An exposed phenylalanine, set among aliphatic and acidic side chains on a helix, marks this site on the target, an abortive infection protein-like C-terminal domain-containing protein from Micromonospora. A 90-residue minibinder lies against the site with its second and third helices. All structures and outcomes here come from computation, not experiment, so any effect on binding is a prediction.

Target sequence: MILDSFDRIDRALPTDPAQAIGSAKELVEATAKTVLIELGVPFEDKTAKLRALIDLAQRALLLHPQTQVPGPDGSNAVKRILGGLMSVAMGLGELRNEGWGTGHAPAASRAGLRPRHAHLAVGAAHTWCQLILDTLADPAAPWRKHATNGLPSGSTT

Starting binder: GEEEIAAILREIAELARQLVEIVRSGKAGESAEFEALIKRLIAAGKRYVRANPDDEVAQLRMALETDRFMHELGIEIERVEAERAAEEEQ

Co-folded model of the target and the binder:
């Protein structure tokens, strides 16, 4: 639960890139799961991968680049930005899964993560989470007109 | 209620200010005062969450802001350490 996230934030001391990346990834997961639960979208709580959670959350909020929506979220410029942001957020899982700087990775692999990698991961995670939470809270967001089971087929406008 | 949440937010802001001051003065690192202030900041974040039990978005925003602050604090620590290391090499 979210209280456990604070303990992880405490353990991810500011000078440890691998821990900062791990904490950021967990916040993306927590944010995605919160959206899915709020909107009644089913998912595999214990086995869902980060990529799947991001995809489902963005689809539920009509923020997926391939979703046709009215207004600014449907513009080509916003879709390009959403696609880029989605790719960056999904990259958090790949960076973490490659074992860099955590666990029993080889010393050379651990030495490869720099503070700038943590800055990138944290910035990406926070940007993604802010968009998701702002869209969830926005009374004018397009998903509210289609607030059914969370399937983003977009058959109406 | 609202007075409790406002008091928690004021406490968080003051702790953050003190932590930044310690870092920028070059006294961070393994200082017991610094570590104690970190623990107080984390505890205040948890109290905020407990004061907002039905608002999961507010809870997540507090966790995100805390994580951002801790990360930015780490960047500042590294900047100060780099400046001190460069001065010592002269």

Each candidate makes one mutation in the binder and is compared with the best design so far, initially the starting one.

## Lys46Tyr

Binder Lys46, in helix 2, rests on target Leu3 and Phe6 and forms a salt bridge with Asp7. Can tyrosine take over? The candidate scores below the start. Tyrosine keeps the packing and hydrogen-bonds to Asp7 and the Leu3 backbone, but these neutral contacts apparently cannot replace the charge pair. Binder Lys39 also loses its salt bridge.

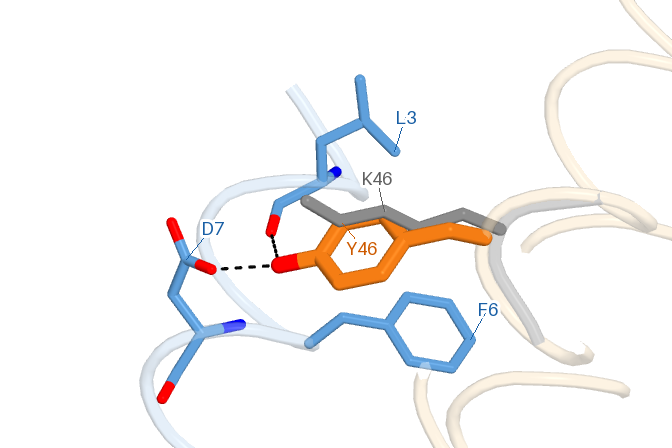
Lys46Tyr beside target Leu3, Phe6 and Asp7, with the old side chain gray, the new one orange and the target blue. In every panel, a dashed line is a polar contact in that particular model; some don't hold up in repeat predictions, and the text doesn't count them.

## Gln59Tyr

Gln59, in binder helix 3, only grazes target Ile2. What does an aromatic ring do here? It scores below the start. Tyrosine settles against Ile2, but binder Thr66 loses touch with target Phe6, so the bulk may disturb the neighboring fit.

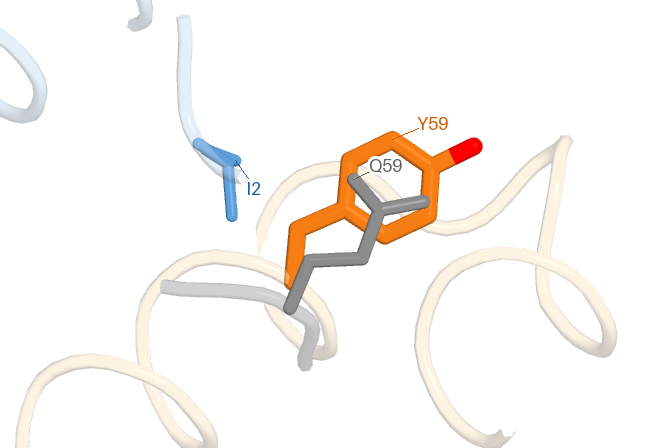
Gln59Tyr near target Ile2.

## Lys46Leu

Would leucine suit binder position 46, where lysine meets target Leu3, Phe6 and Asp7? This candidate ranks below the start. Leucine touches only Phe6. Like tyrosine, it gives up the salt bridge to Asp7, which suggests that the positive charge matters.

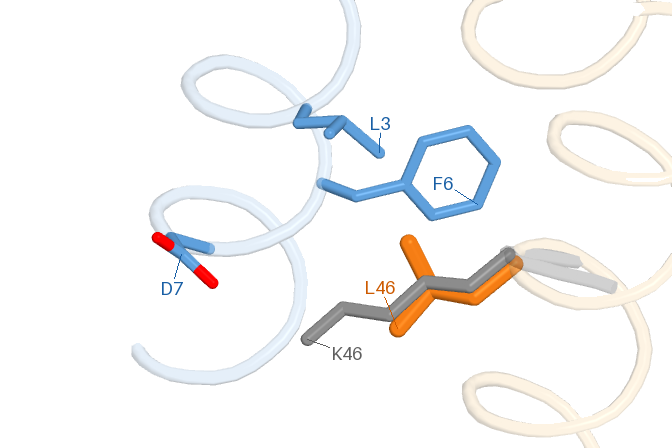
Lys46Leu with target Leu3, Phe6 and Asp7.

## Glu78Arg

Late in helix 3, binder Glu78 brushes target Thr15 and Pro115. Does reversing its charge matter? The score stays about level. Arginine leans on Pro115 but finds no acidic partner, and this peripheral contact seems to add little.

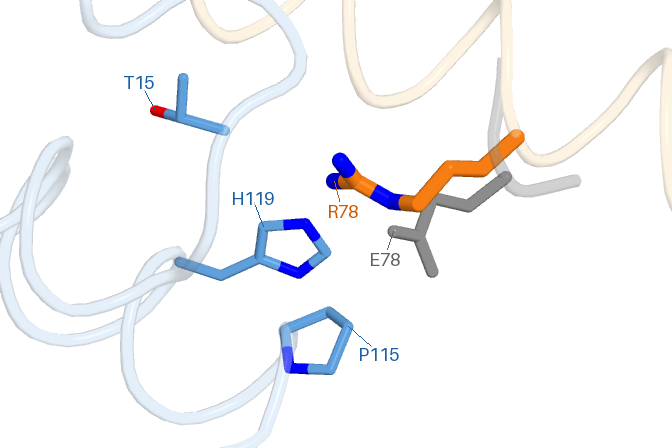
Glu78Arg among target Thr15, Pro115 and His119.

## Lys39Met

Binder Lys39, in helix 2, forms a salt bridge with target Asp10. What happens with uncharged methionine? The candidate roughly ties with the start, although methionine makes no lasting target contact. This charge pair appears dispensable, perhaps because water competes for both partners.

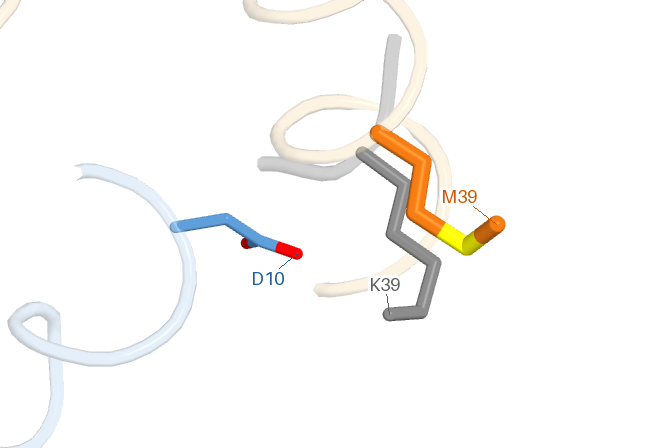
Lys39Met opposite target Asp10.

## Ala63His

Ala63, in binder helix 3, sits against target Phe6. How does the larger histidine fare? It scores below alanine. The ring reaches target Ile2, Ser5, Phe6, Ile9 and Leu27, while binder Asp67 loses Leu27 and other contacts slip. A bulky polar group probably crowds this largely hydrophobic spot.

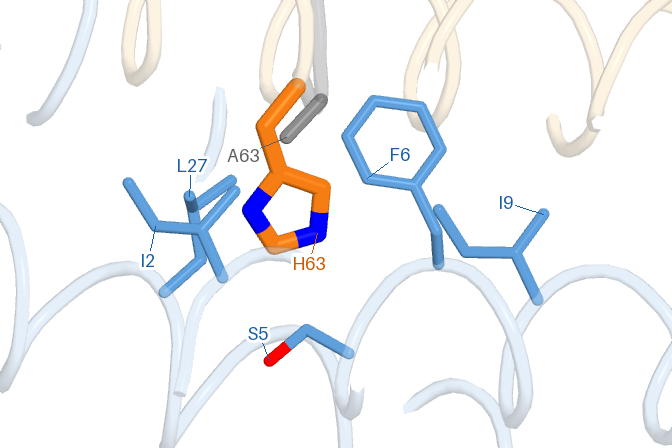
Ala63His amid target Ile2, Ser5, Phe6, Ile9 and Leu27.

## Met70Phe

Further along helix 3, binder Met70 touches target Ile9 and Pro14. Does a rigid phenylalanine change things? The score hardly moves. The ring keeps Ile9 and lets go of Pro14, so either hydrophobic side chain seems adequate.

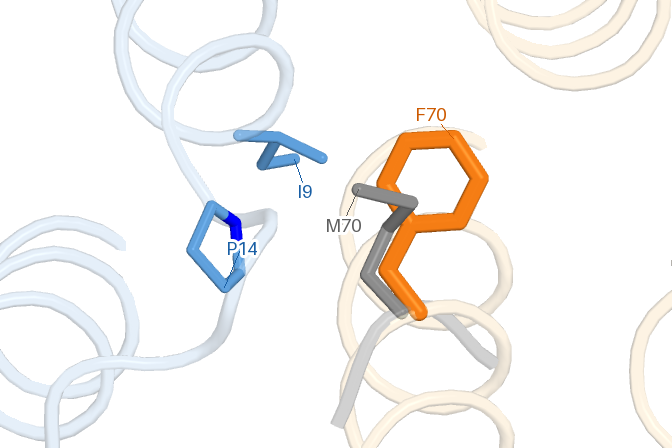
Met70Phe next to target Ile9 and Pro14.

## Arg61Phe

Arg61, in binder helix 3, lies on target Leu133, hydrogen-bonds to its backbone and forms a salt bridge with Asp134. Can phenylalanine stand in? The candidate falls far below the start, and no reliable bound arrangement emerges. There are no new contacts to interpret, but phenylalanine can supply neither polar interaction, a plausible cause.

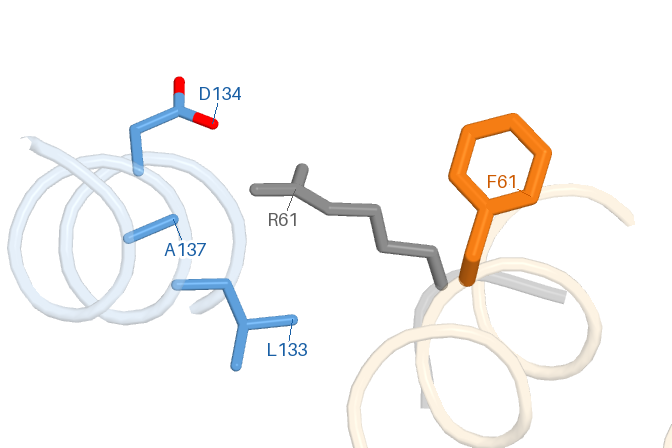
Arg61Phe, overlaid on the earlier design's pose, with target Leu133, Asp134 and Ala137.

## Leu64Lys

Midway along helix 3, binder Leu64 contacts target Leu27 and Cys129. What comes of putting lysine there? The result is a score below the start. Lysine keeps Cys129 and hydrogen-bonds to target Gln130 but leaves Leu27. The new bond probably fails to repay the lost hydrophobic packing.

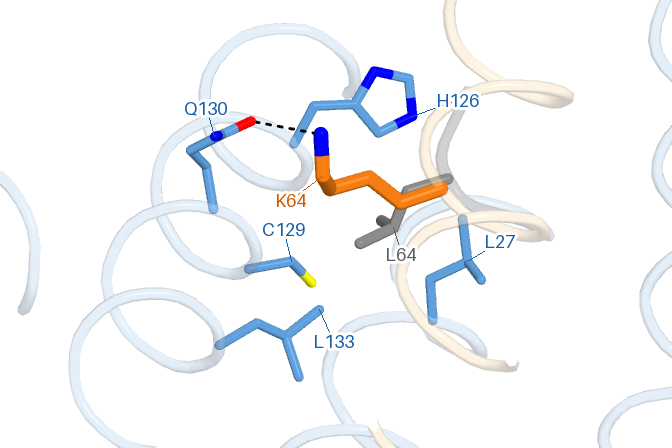
Leu64Lys with target Leu27, His126, Cys129, Gln130 and Leu133.

## Leu64Gly

What if glycine replaces binder Leu64, removing the side chain that meets target Leu27 and Cys129? The candidate scores far below the start. Glycine scarcely reaches the target, and binder Asp67 loses its hold on target Leu27 and His126. As with lysine, hydrophobic filling seems to be missed, and glycine may also loosen the helix.

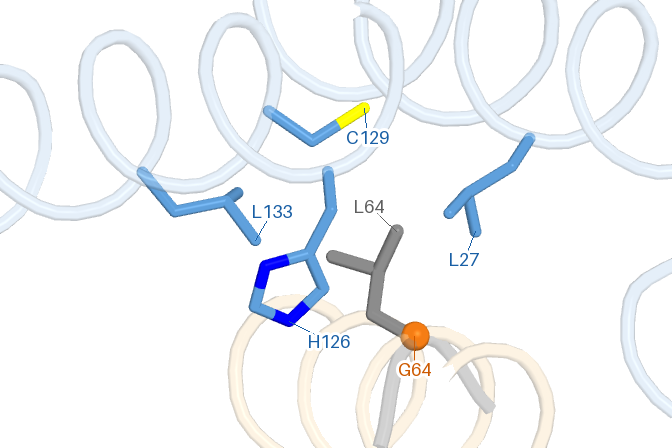
Leu64Gly facing target Leu27, His126, Cys129 and Leu133.

## Arg61Trp

Can tryptophan, with its hydrogen-bond donor, reproduce binder Arg61's contacts with target Leu133 and Asp134? It lands far below the start, with no dependable placement on the target. Both aromatic replacements lack arginine's charge and flexible reach, which likely anchor this end of the interface.

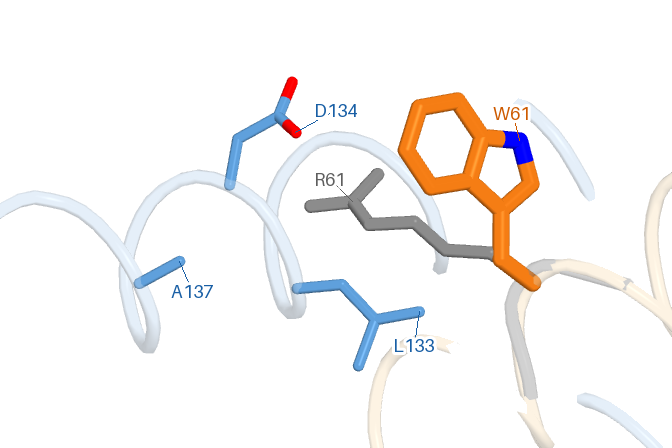
Arg61Trp, superimposed on the earlier design's pose, beside target Leu133, Asp134 and Ala137.

## Thr66Ile

Binder Thr66, in helix 3, touches target Phe6 and Ile9. Does the more hydrophobic isoleucine make a difference? The two score about alike. Isoleucine retains Phe6 but not Ile9, so its extra nonpolar surface appears to go unused.

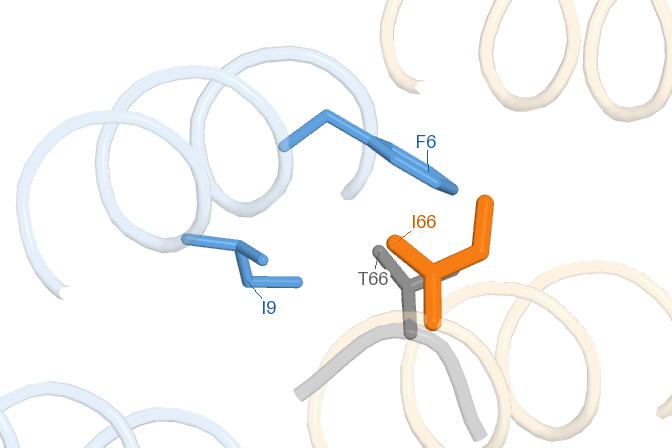
Thr66Ile against target Phe6 and Ile9.

## Arg68Val

Arg68, in binder helix 3, rests on target His126. How does a short, neutral valine compare? The candidate stays about even with the start. Valine still touches His126 while nearby contacts reshuffle, suggesting that arginine's charge is not required here.

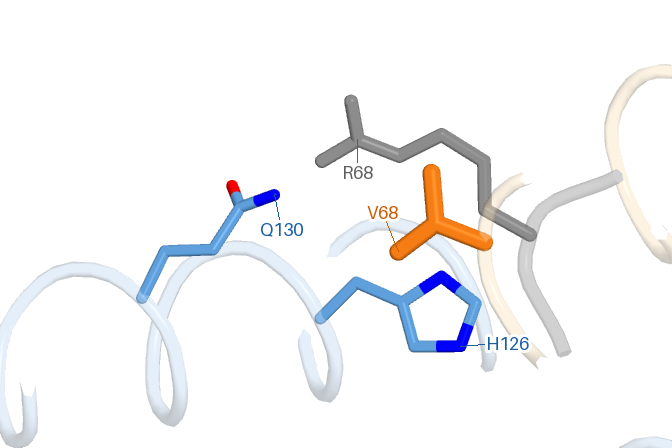
Arg68Val near target His126 and Gln130.

## Glu56Arg

Early in helix 3, binder Glu56 lies close to target Glu38. What does arginine do in its place? It scores above the start, and this candidate becomes the best design so far. Arginine forms a salt bridge with Glu38 and lies against target Ile37. Trading repulsion for attraction, with some added packing, likely explains the gain.

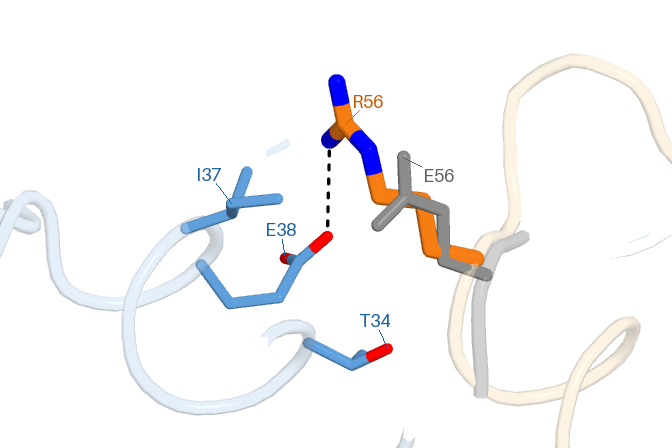
Glu56Arg with target Thr34, Ile37 and Glu38.

## Gln59Val

With Arg56 carried forward, binder Gln59 now rests on target Ile2. Would valine suit that hydrophobic neighbor? The candidate scores below the best design so far. Valine also touches Ile2, so the contacts leave the drop unexplained. Neither replacement tried here matches glutamine.

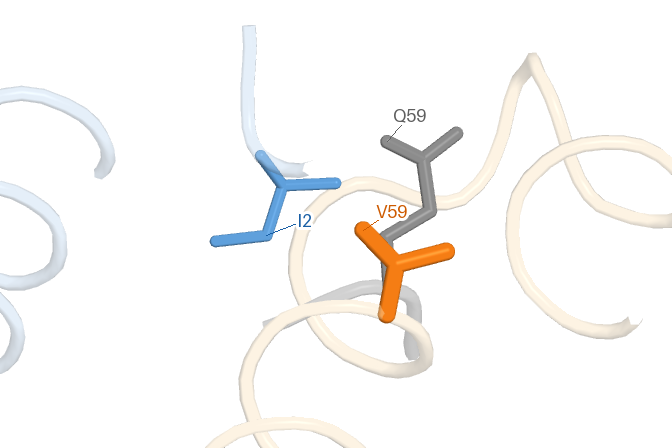
Gln59Val beside target Ile2.

## Asp67Ser

Binder Asp67, in helix 3, contacts target Ile9, Leu27 and His126 and hydrogen-bonds to Ser23 and His126. Can the smaller serine do that job? It roughly matches the best design so far, which keeps aspartate. Serine retains Ile9 and the bond to His126, while binder Leu64 picks up target His126 and Gln130, possibly offsetting the losses.

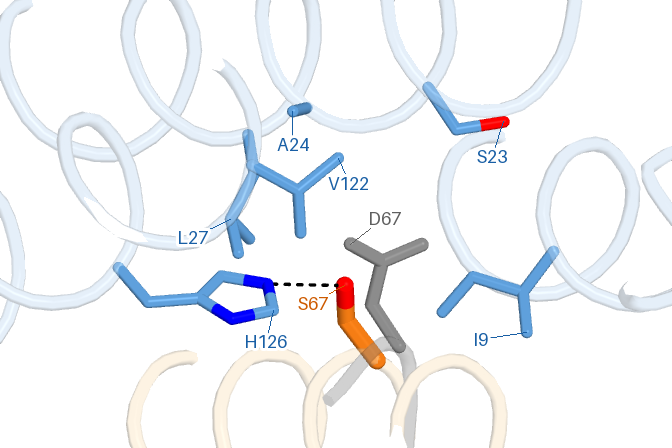
Asp67Ser among target Ile9, Ser23, Ala24, Leu27, Val122 and His126.

## Leu60Val

Leu60, in binder helix 3, nestles among target Ile2, Ala30, Thr31, Thr34 and Leu133. What follows from shortening it to valine? The candidate scores above the best design so far and replaces it. Valine keeps Thr31, Thr34 and Leu133. Elsewhere, binder Phe34 gains target Leu13, and binder Leu64 shifts from target Leu27 to His126. The smaller side chain may let the helices seat more comfortably, though the contacts alone do not establish why.

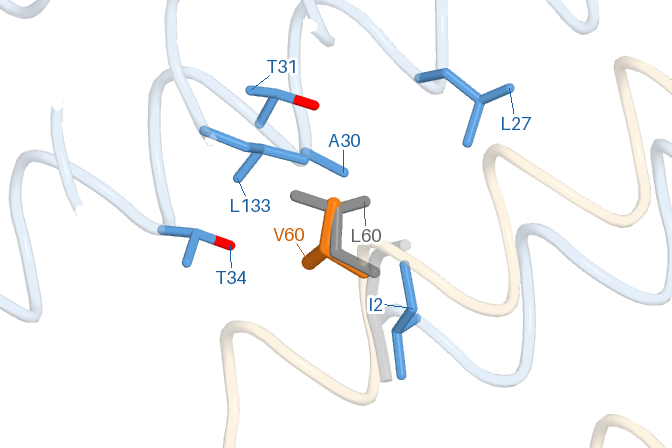
Leu60Val with target Ile2, Leu27, Ala30, Thr31, Thr34 and Leu133.

## The resulting design

The overall best carries Glu56Arg and Leu60Val. It scores far above the start, and its interface is predicted with confidence.

Final binder: GEEEIAAILREIAELARQLVEIVRSGKAGESAEFEALIKRLIAAGKRYVRANPDDRVAQVRMALETDRFMHELGIEIERVEAERAAEEEQ

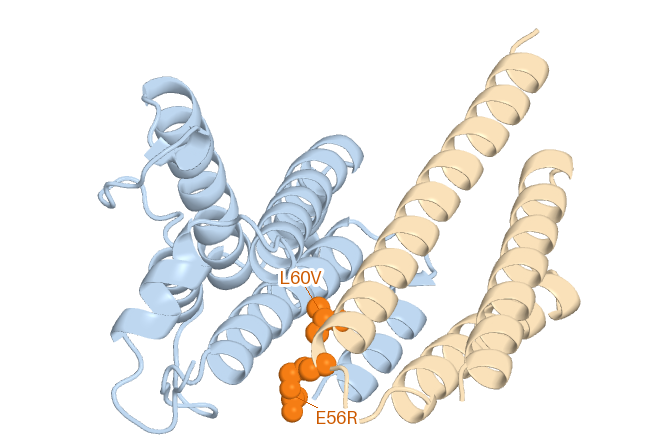
The final complex, with the target pale blue, the binder pale orange and the changed side chains as orange spheres.

## What this target wants

The predictions favor a hydrophobic core with positive charges facing the target's acidic residues. Binder Ile42, Val49, Met62, Ala63 and Thr66 surround target Phe6. Position 63 does better with alanine than histidine, position 60 with valine than leucine, and position 64 with leucine than lysine or glycine. A small polar residue at 67, aspartate or serine, supplies a hydrogen bond to target His126.

Among the charges, the predictions favor binder Arg61 against target Leu133 and Asp134, Lys46 against Asp7, and arginine over glutamate at 56. In the final model Arg56 keeps target Ile37 but shows no salt bridge to Glu38, so removing the repulsion may matter more than forming the pair. Binder positions 39, 66, 68, 70 and 78 tolerate the replacements tried.

The changes to avoid, by these predictions, are aromatic rings at binder position 61 and glycine at 64 above all, followed by neutral residues at 46, bulk at 63, charge at 64, and tyrosine or valine at 59. Touching more of the target does not by itself improve predicted binding.